# Antibody Fv against a PTS EIIA type-4 domain: what each mutation does at the interface

The target is a PTS EIIA type-4 domain-containing protein from an unclassified Candidatus Riflebacteria bacterium, a relative of the proteins that pass phosphate along during bacterial sugar uptake. The binder is an antibody Fv, one heavy and one light variable domain. Nothing here has been tested at the bench: the structures and the binding outcomes are all model predictions.

Target sequence: MVGIVVITHGMLSEQMLATASLIMGAPENVHAVTFTARDSLDDLRKNAGTAIEPYLNEGCLVLTDIMGGSATNICVEFMKNEKVEVITGVNLPMLLDAIGRREVAEIKELARKVQESGCKSIINLKEFFEKRAAKKA

Starting design, heavy then light: VH: EVQLVQSGAELKKPGESLKISCKASGYIDDDLKIVWVRQMPGEGLEWMGSIRVEYSAARYSLSFEGRVTFSVDKSTTTAYLQWSSLKVSDSAIYYCARLVQILVLIFFLDPWGQGTLVTVSS VL: DIVMTQSPSSLSASVGDRVTITCRASQSIFVSRNWYQQKPGKAPKVLIYAASLLESGIPSRFSGSGSGSHFTLTISSLQPEDFATYYCQEIRFRKTVTFGQGTKVEIK

A model of the two together, with the target as the first chain:
């Protein structure tokens, strides 16, 4: 089963997983890794490795918060494995799409589609309704 | 502007096999998902399940799992609904519809095919 | 599974009447709630999606509202072409599709 690991600074990863669980129930093989003020960089690397390791043969999608942050930077060693894909800038739509799509998509396609879905989910709501009104006219 | 065109009406006897089709045409900009819906005479709409055309990945409702088979032909963008052994109780109109997904959590069925009337009688 | 209760199951009304059809919502927080119209011998057609969003080409006399325990379809002034059967529907993310039993709107 393809694994999903959300790695963020602070508690963001845990809260995102909790929110996804409200929407679809507790998903299997989805893990949160935090990086709090009490963690060393070695703690982060160890915790990320532990979360990713079970999925190195089937594939692991890693979702991180910010490009250039420690949560993202420690993933460089893990993505040497061709079955590990890392996407930055996680949002709730990305996580939900990943959970749904991993059942049918292989890891490289999963990563590409989840990135696309995350970007497409960011809309200006006012513009969305204006475009629909214009089509009706 | 997607259109779904279904195969014509069928008159069958109990025990016979049947495969009906739903051909999609027009602009399809993502993973096409086809939903099958049964409407028995004088009754409401029943969800039978869905199939993702690109992956040939079917999902069945509990009531229809093991009773029907969904399949696809990717080259013609055609979904199929199949029975191995029809029963009189399978007499109904069968619709296909495209499952639209907007913003991950917004779903509805549009467009619908015109329906295929299946009549099973001895 | 979610059980969809739709009321009334039928109604008689005159042209110009305000008509309201109600569907009992599941307690799920993240579901798509939709309304469809079906005329005799025709396929269903979507009127309202995501509870309140009017599909392109649907007349503005149709509206949808509601959250919490129920959601509604309202026809503000019934027209001759609106005599049909109406279905509510919920679609849960990666789960089931459930329809209401339908409401037949007939001419009084």
């Amino acid at each position: 089963m393809v694994g999903i690991v959300v790695i963020t600074h602070g508690m963001l990863s845990e809260q995102m997983l909790a929110t996804a669980s409200l929407i679809m129930g507790a998903p299997e093989n989805v893990h949160a890794v935090t990086f709090t003020a009490r963690d060393s960089l070695d703690d982060l690397r160890k915790n990320a490795g532990t979360a990713i390791e079970p999925y190195l043969n089937e594939g692991c999608l890693v979702l991180t918060d910010i490009m250039g942050g420690s949560a993202t930077n420690i993933c460089v060693e893990f993505m040497k494995n061709e079955k590990v894909e890392v996407i930055t800038g996680v949002n709730l739509p990305m996580l939900l799409d990943a959970i749904g799509r991993r059942e049918v998509a292989e890891i490289k396609e999963l990563a590409r589609k989840v990135q696309e879905s995350g970007c497409k989910s960011i809309i200006n709501l006012k513009e969305f309704f204006e475009k629909r009104a214009a089509k009706k006219a | 502007e997607v259109q779904l065109v279904q195969s014509g009406a069928e008159l069958k006897k109990p025990g016979e096999s049947l495969k009906i089709s739903c051909k999609a045409s027009g602009y399809i900009d993502d993973d096409l998902k086809i939903v099958w819906v049964r409407q028995m005479p004088g009754e409401g709409l029943e969800w039978m399940g869905s199939i993702r055309v690109e992956y040939s990945a079917a999902r069945y409702s509990l009531s229809f799992e093991g009773r029907v088979t969904f399949s696809v032909d990717k080259s013609t963008t055609t979904a199929y609904l199949q029975w191995s052994s029809l029963k009189v109780s399978d007499s109904a109109i069968y619709y296909c519809a495209r499952l639209v997904q907007i913003l991950v959590l917004i779903f509805f069925l549009d467009p619908w095919g015109q329906g295929t009337l299946v009549t099973v009688s001895s | 599974d979610i059980v969809m209760t739709q009321s009334p199951s039928s109604l008689s009304a005159s042209v110009g009447d305000r008509v309201t059809i109600t569907c009992r919502a599941s307690q799920s927080i993240f579901v798509s709630r939709n309304w469809y119209q079906q005329k005799p011998g025709k396929a269903p057609k979507v009127l309202i999606y995501a509870a309140s969003l009017l599909e392109s080409g649907i007349p503005s006399r149709f509206s949808g509202s509601g959250s919490g325990s129920h959601f509604t379809l309202t026809i503000s002034s019934l027209q001759p072409e609106d005599f049909a059967t109406y279905y509510c529907q919920e679609i849960r993310f990666r789960k089931t599709v459930t329809f209401g039993q339908g409401t037949k709107v007939e001419i009084k």

Numbering runs straight along each chain, so it won't match the usual antibody schemes.

The starting design sits on a mostly helical face of the target that mixes greasy residues (Ile23, Met24, Leu96, Ile123, Phe129) with charged ones (Arg101, Glu103, Glu109, Lys113, Arg132). Heavy CDR-H3 supplies Leu103, Val104 and Leu105 to the greasy part, joined by light Phe30, Leu53 and Phe93. Around them, heavy Asp30 forms a salt bridge with target Lys113, heavy Arg59 and light Arg94 both pair with target Glu103, and light Glu55 pairs with target Arg132.

Each trial below is compared with the running best at that point.

## Trial 1: light F30Y/F93Y

Two light-chain phenylalanines become tyrosines, one in CDR-L1 and one in CDR-L3. In the F30Y/F93Y variant, recognition of the target is predicted to be improved over the running best, so both mutations are carried forward. Tyr30 stays against target Ile23, as Phe30 did. Phe93 rests on target Met24 and Leu96; Tyr93 keeps Met24 and adds a hydrogen bond to the backbone of Leu96. A likely reason is that tyrosine keeps the ring and adds a polar group, though the two changes aren't separated here.

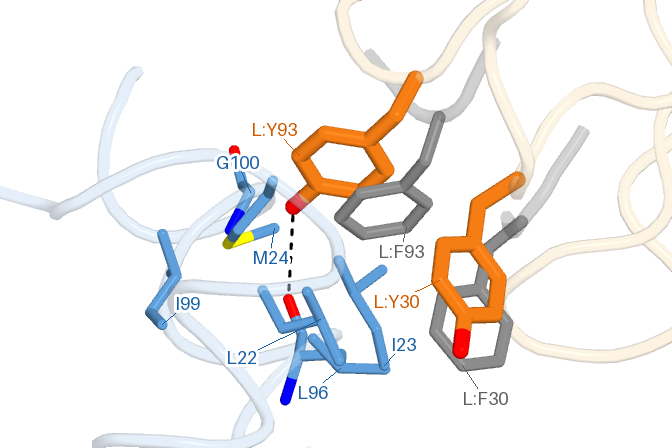
Close-up of light F93Y and F30Y, with the old side chains in gray, the new ones in orange, and target residues Leu22, Ile23, Met24, Leu96, Ile99 and Gly100 in blue. The close-ups each come from a single predicted structure, whose polar contacts are dashed; the description keeps to bonds found in a majority of the models.

## Trial 2: heavy R52W

This is a single mutation in CDR-H2. Carrying R52W, the binder is predicted to attach to the target more firmly, and the mutation is kept. Arg52 sits close to target Arg101, two positive charges side by side. Trp52 lies against Arg101 and Val104 instead. The gain probably comes from trading a repulsion for a broad aromatic surface. It comes even though heavy Arg59 loses its salt bridge with target Glu103 in the new model.

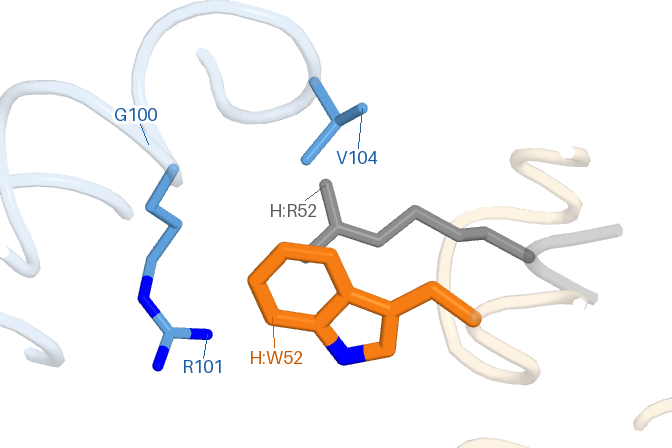
Close-up of heavy R52W with target residues Gly100, Arg101 and Val104.

## Trial 3: heavy D29H/Y55W

One mutation is in CDR-H1, the other in CDR-H2. In terms of binding the target, D29H/Y55W presumably makes the binder inferior to the running best, which stays as it was. Asp29 has only a marginal contact with target Lys120, and His29 has no lasting one. Tyr55 does more: it hydrogen-bonds to target Arg101 and Glu109 and rests on Val104, Ala105 and Glu109. Trp55 keeps Val104 and Ala105 and hydrogen-bonds to the backbone of Val104, but loses Arg101 and Glu109. Perhaps the new hydrogen bond doesn't repay the lost ones, but the pair can't be untangled.

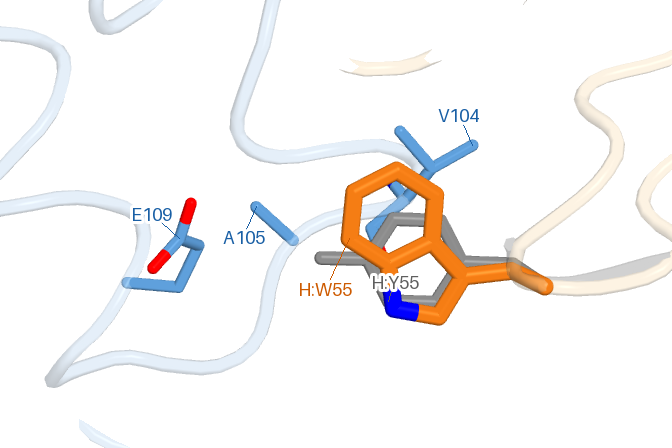
Close-up of heavy Y55W, the old binder laid onto the new pose, with target residues Val104, Ala105 and Glu109.

## Trial 4: heavy L103I

Here a CDR-H3 leucine becomes isoleucine. The predicted binding outcome for L103I, with the running best as the point of comparison, is a wash, and the mutation isn't carried forward. Leu103 rests on target Ile123, while Ile103 makes only slight contact with it. The two side chains are equally greasy and about the same size, which may be why so little changes.

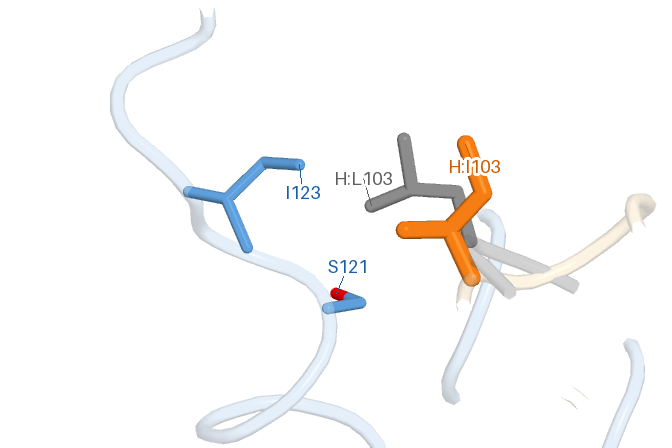
Close-up of heavy L103I with target residues Ser121 and Ile123.

## Trial 5: heavy L103I, light R94I

The same heavy mutation returns, now with one in light CDR-L3. In this double variant, recognition of the target is predicted to be equal to that of the running best, which doesn't change. Ile103 holds on to target Ile123 this time. Arg94 has a salt bridge with target Glu103 and contacts Gly100, including a hydrogen bond to its backbone; Ile94 has no lasting contact. Since L103I alone is also a wash, Arg94's contacts seem to be worth little overall, perhaps because light Lys95 picks up a hydrogen bond to the backbone of Met24.

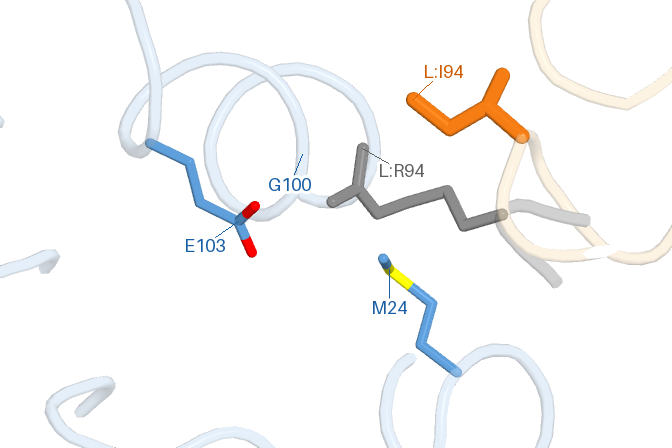
Close-up of light R94I with target residues Met24, Gly100 and Glu103.

## Trial 6: heavy V100E/I102L

Both mutations are in CDR-H3. Carrying V100E/I102L, the binder is predicted to attach to the target more firmly, and both are kept. Neither Val100 nor Glu100 shows a lasting target contact in these models. Ile102 rests on target Phe128; Leu102 covers Phe128 and Arg132, and neighboring Leu103 now reaches Phe128 too. The wider greasy contact is a plausible source of the gain, but Glu100's share is unknown.

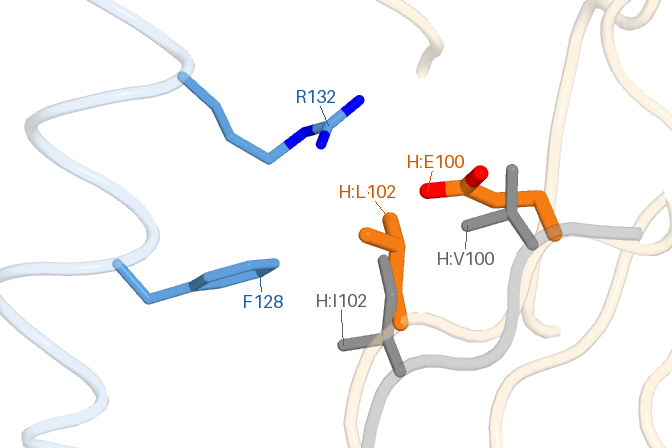
Close-up of heavy I102L and V100E with target residues Phe128 and Arg132.

## Trial 7: heavy Y55F, light Y30Q/K95R

Three mutations arrive together, in CDR-H2, CDR-L1 and CDR-L3. In terms of binding the target, the trio presumably makes the binder inferior to the running best, so none is kept. Phe55 loses Tyr55's hydrogen bonds to target Arg101 and Glu109 and touches only Val104. Gln30 keeps Ile23 but drops Leu22. Arg95 loses Lys95's contact with Met24, including the hydrogen bond to its backbone. Each change costs contacts, and the trial can't say which matters most.

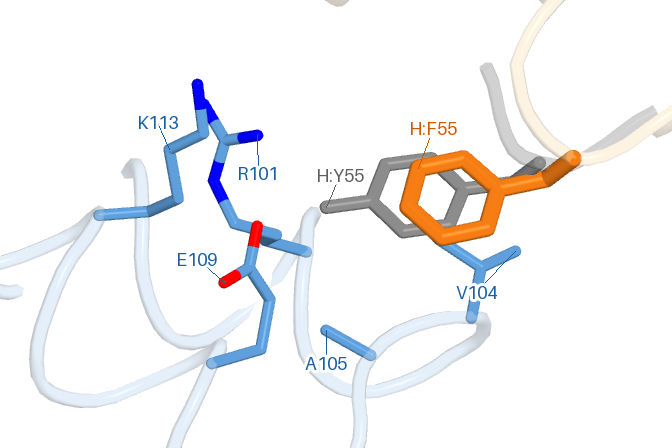
Close-up of heavy Y55F with target residues Arg101, Val104, Ala105, Glu109 and Lys113.

## Trial 8: heavy D30T, light Y30F

These two share a number but sit on different chains, in CDR-H1 and CDR-L1. The predicted binding outcome for the pair, with the running best as the point of comparison, is a wash, and neither is carried forward. Asp30's salt bridge with target Lys113 becomes a hydrogen bond from Thr30. Phe30 rests on target Leu22 and Ile23 just as Tyr30 does. The ring probably matters more than the hydroxyl at light 30.

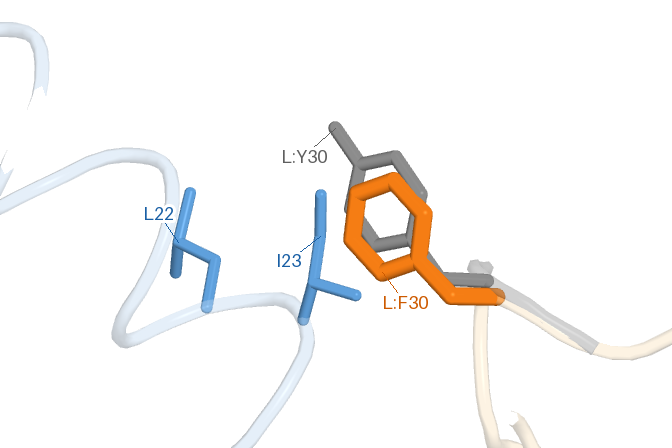
Close-up of light Y30F with target residues Leu22 and Ile23.

## Trial 9: heavy L102Y, light L53W/Y93K

The mutations fall in CDR-H3, CDR-L2 and CDR-L3. In this triple variant, recognition of the target is predicted to be poorer than in the running best, which stands. Tyr102 keeps target Phe128 and hydrogen-bonds to Arg132. Trp53 keeps Phe129 and adds Phe128. Lys93, however, holds only Met24, where Tyr93 also covers Ile23 and Leu96. A flexible charged chain replacing a ring on a greasy patch is a reasonable suspect, but not a proven one.

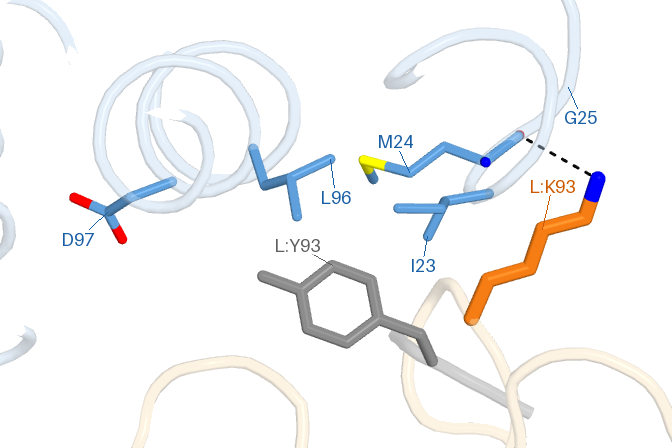
Close-up of light Y93K with target residues Ile23, Met24, Gly25, Leu96 and Asp97.

## Trial 10: heavy A58P

This is a lone CDR-H2 mutation. Carrying A58P, the binder is predicted to attach to the target with equal firmness, and the running best stays. Neither Ala58 nor Pro58 has a lasting target contact, which fits the flat result.

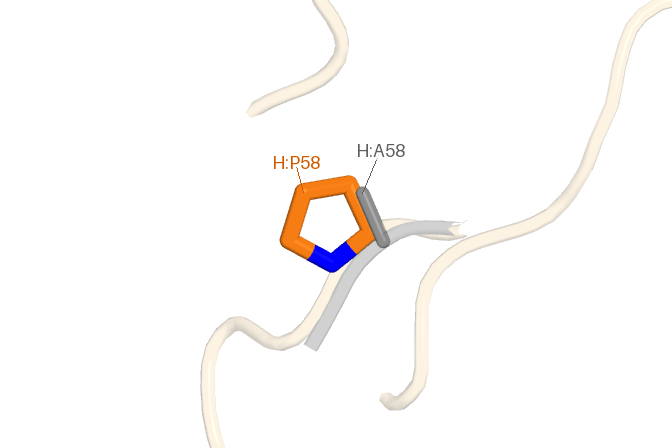
Close-up of heavy A58P, where no target residue is close enough to be drawn.

## Trial 11: heavy D30N/Y55H, light Y93E

CDR-H1, CDR-H2 and CDR-L3 each change once. In terms of binding the target, this trio presumably makes the binder far inferior to the running best, and all three are dropped. Asn30 swaps the salt bridge with target Lys113 for a hydrogen bond. His55 keeps Val104 and Glu109 but loses Arg101 and Ala105. Glu93 has only a faint contact with Met24. The whole binder also shifts, and heavy Trp52 comes off Arg101. Putting a negative charge on the greasy patch may contribute, but the share of each mutation is open.

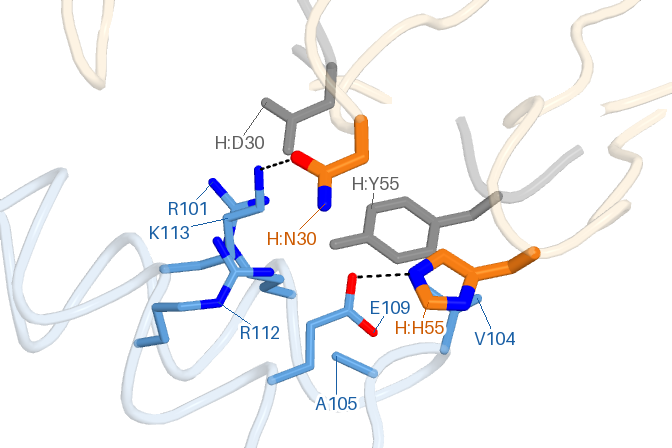
Close-up of heavy Y55H and D30N with target residues Arg101, Val104, Ala105, Glu109, Arg112 and Lys113.

## Trial 12: light Y49G/Y93V

Tyr49 is a framework residue just before CDR-L2; Tyr93 is in CDR-L3. The predicted binding outcome for Y49G/Y93V, with the running best as the point of comparison, is a loss, and neither is kept. Tyr49 rests on target Arg132 and hydrogen-bonds to it, whereas Gly49 reaches nothing. Val93 is greasy but small, and keeps only Met24 of the three residues Tyr93 covers. Lost side-chain size is the likely common thread.

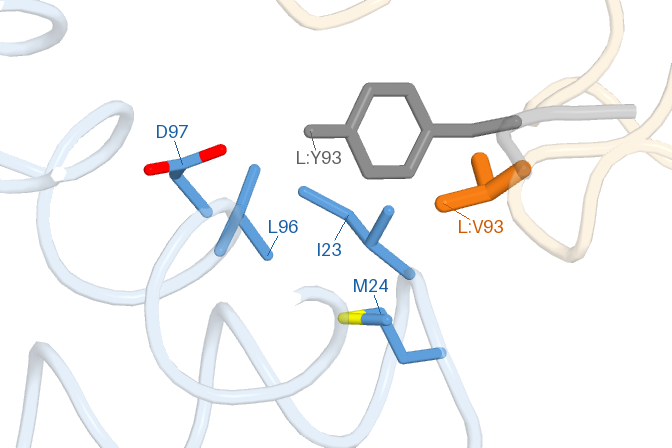
Close-up of light Y93V with target residues Ile23, Met24, Leu96 and Asp97.

## Trial 13: heavy A57M, light Y93D/R94H

One mutation is in CDR-H2 and two are neighbors in CDR-L3. In this variant, recognition of the target is predicted to be poorer than in the running best, which is unchanged. Met57 settles on target Val104, which Ala57 only grazes. On the light chain, Asp93 loses all of Tyr93's contacts, and His94 loses Arg94's salt bridge with target Asp97. The added methionine contact evidently doesn't cover those losses.

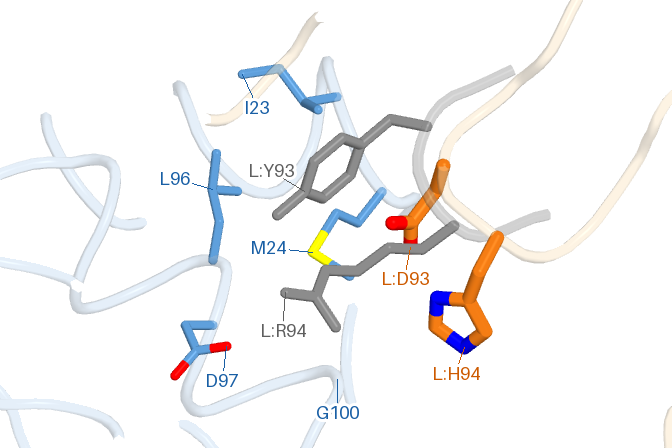
Close-up of light Y93D and R94H with target residues Ile23, Met24, Leu96, Asp97 and Gly100.

## Trial 14: heavy F108I, light L53I/R94K

The mutations are in CDR-H3, CDR-L2 and CDR-L3. Carrying all three, the binder is predicted to attach to the target more firmly, and they are carried forward. Ile108 makes slight contact with target Arg132, where Phe108 has nothing lasting. Ile53 stays on Phe129, as Leu53 did, and Lys94 keeps Arg94's salt bridge with Asp97. These contacts barely differ, so they don't explain the gain.

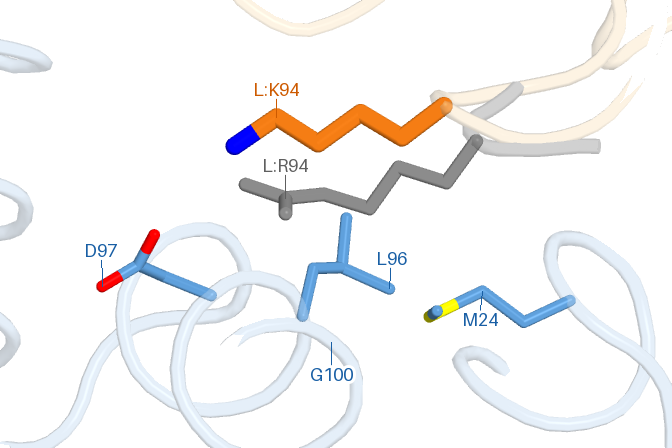
Close-up of light R94K with target residues Met24, Leu96, Asp97 and Gly100.

## Trial 15: heavy D30T, light R92T

D30T returns in CDR-H1, this time with a CDR-L3 mutation. In terms of binding the target, the pair presumably makes the binder on par with the running best, and neither is kept. Thr30 again replaces the salt bridge to target Lys113 with a hydrogen bond, and position 92 has no lasting contact before or after. The exposed salt bridge may simply be worth little more than the hydrogen bond.

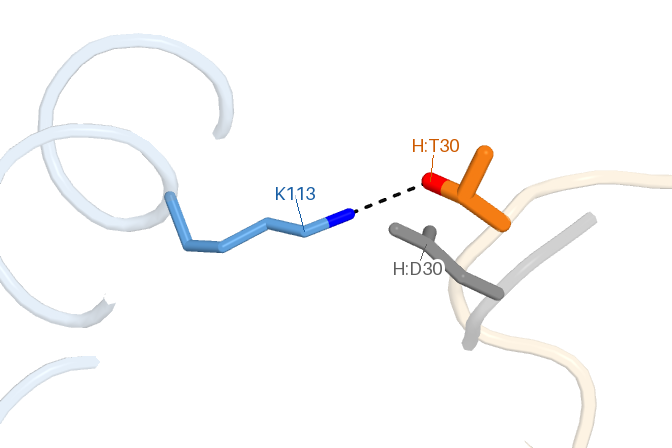
Close-up of heavy D30T with target residue Lys113.

## Trial 16: light Y30T/Y49D

Two light-chain tyrosines change, one in CDR-L1 and one in the framework. The predicted binding outcome for Y30T/Y49D, with the running best as the point of comparison, is a large loss, and neither is carried forward. Tyr30 rests on target Leu22 and Ile23, while Thr30 only brushes Ile23. Tyr49's light contact with Phe128, Phe129 and Arg132 shrinks to a trace on Arg132. On the heavy chain, Glu100 loses a salt bridge with Arg132 and Leu103 comes off Ile123. Small polar side chains probably can't replace two rings here.

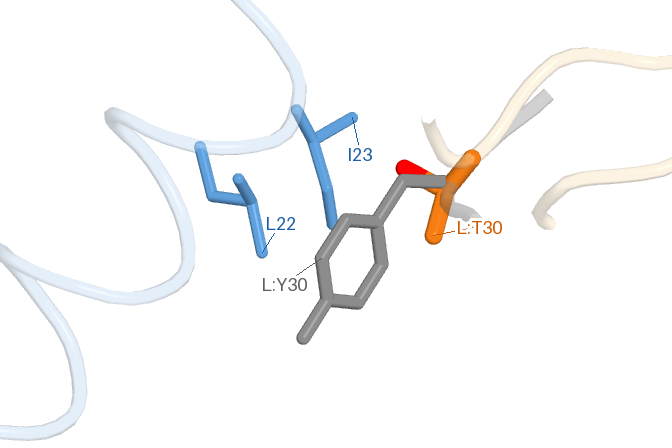
Close-up of light Y30T with target residues Leu22 and Ile23.

## The final design and what this target wants

The overall best is the Trial 14 variant, predicted to bind far better than the starting design, with moderate confidence in its modeled interface. It carries heavy R52W/V100E/I102L/F108I and light F30Y/L53I/F93Y/R94K.

Final design, heavy then light: VH: EVQLVQSGAELKKPGESLKISCKASGYIDDDLKIVWVRQMPGEGLEWMGSIWVEYSAARYSLSFEGRVTFSVDKSTTTAYLQWSSLKVSDSAIYYCARLEQLLVLIFILDPWGQGTLVTVSS VL: DIVMTQSPSSLSASVGDRVTITCRASQSIYVSRNWYQQKPGKAPKVLIYAASILESGIPSRFSGSGSGSHFTLTISSLQPEDFATYYCQEIRYKKTVTFGQGTKVEIK

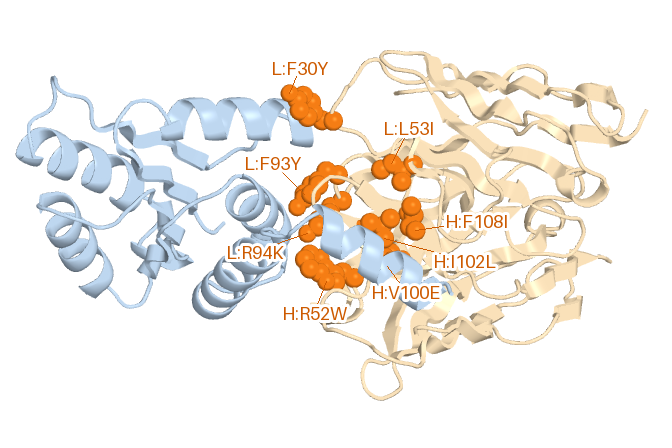
The whole final complex, target in pale blue and binder in pale orange, with the side chains that differ from the start as orange spheres.

The predictions favor a greasy, partly aromatic center with matched charges around it. Light 93 wants a tyrosine over target Ile23, Met24 and Leu96: lysine, glutamate, valine and aspartate all appear in losing variants, though always alongside other mutations. Light 30 wants an aromatic ring on Leu22 and Ile23; phenylalanine looks as good as tyrosine, while glutamine and threonine appear only in losing combinations.

Heavy 52 has the clearest lesson, because it was changed alone: next to target Arg101, avoid a positive charge and use a flat aromatic such as tryptophan. Heavy 55 seems to suit tyrosine, which both touches Val104 and hydrogen-bonds to Arg101 and Glu109. Tryptophan, phenylalanine and histidine each lose part of that, again in mixed company.

In CDR-H3, greasy side chains at 102 and 103 suit Phe128 and Ile123, with leucine or isoleucine equally acceptable at 103. Glu100 pairs with Arg132 in the final model, a sensible match of charge. Light 49 is best left as tyrosine, with the same caution about combined mutations.

Other places are forgiving. Heavy 30 tolerates threonine, heavy 58 tolerates proline, and light 94 seems to manage without its charge, although lysine there can pair with Asp97. What to avoid, above all, is putting small or charged side chains where a ring covers the greasy patch.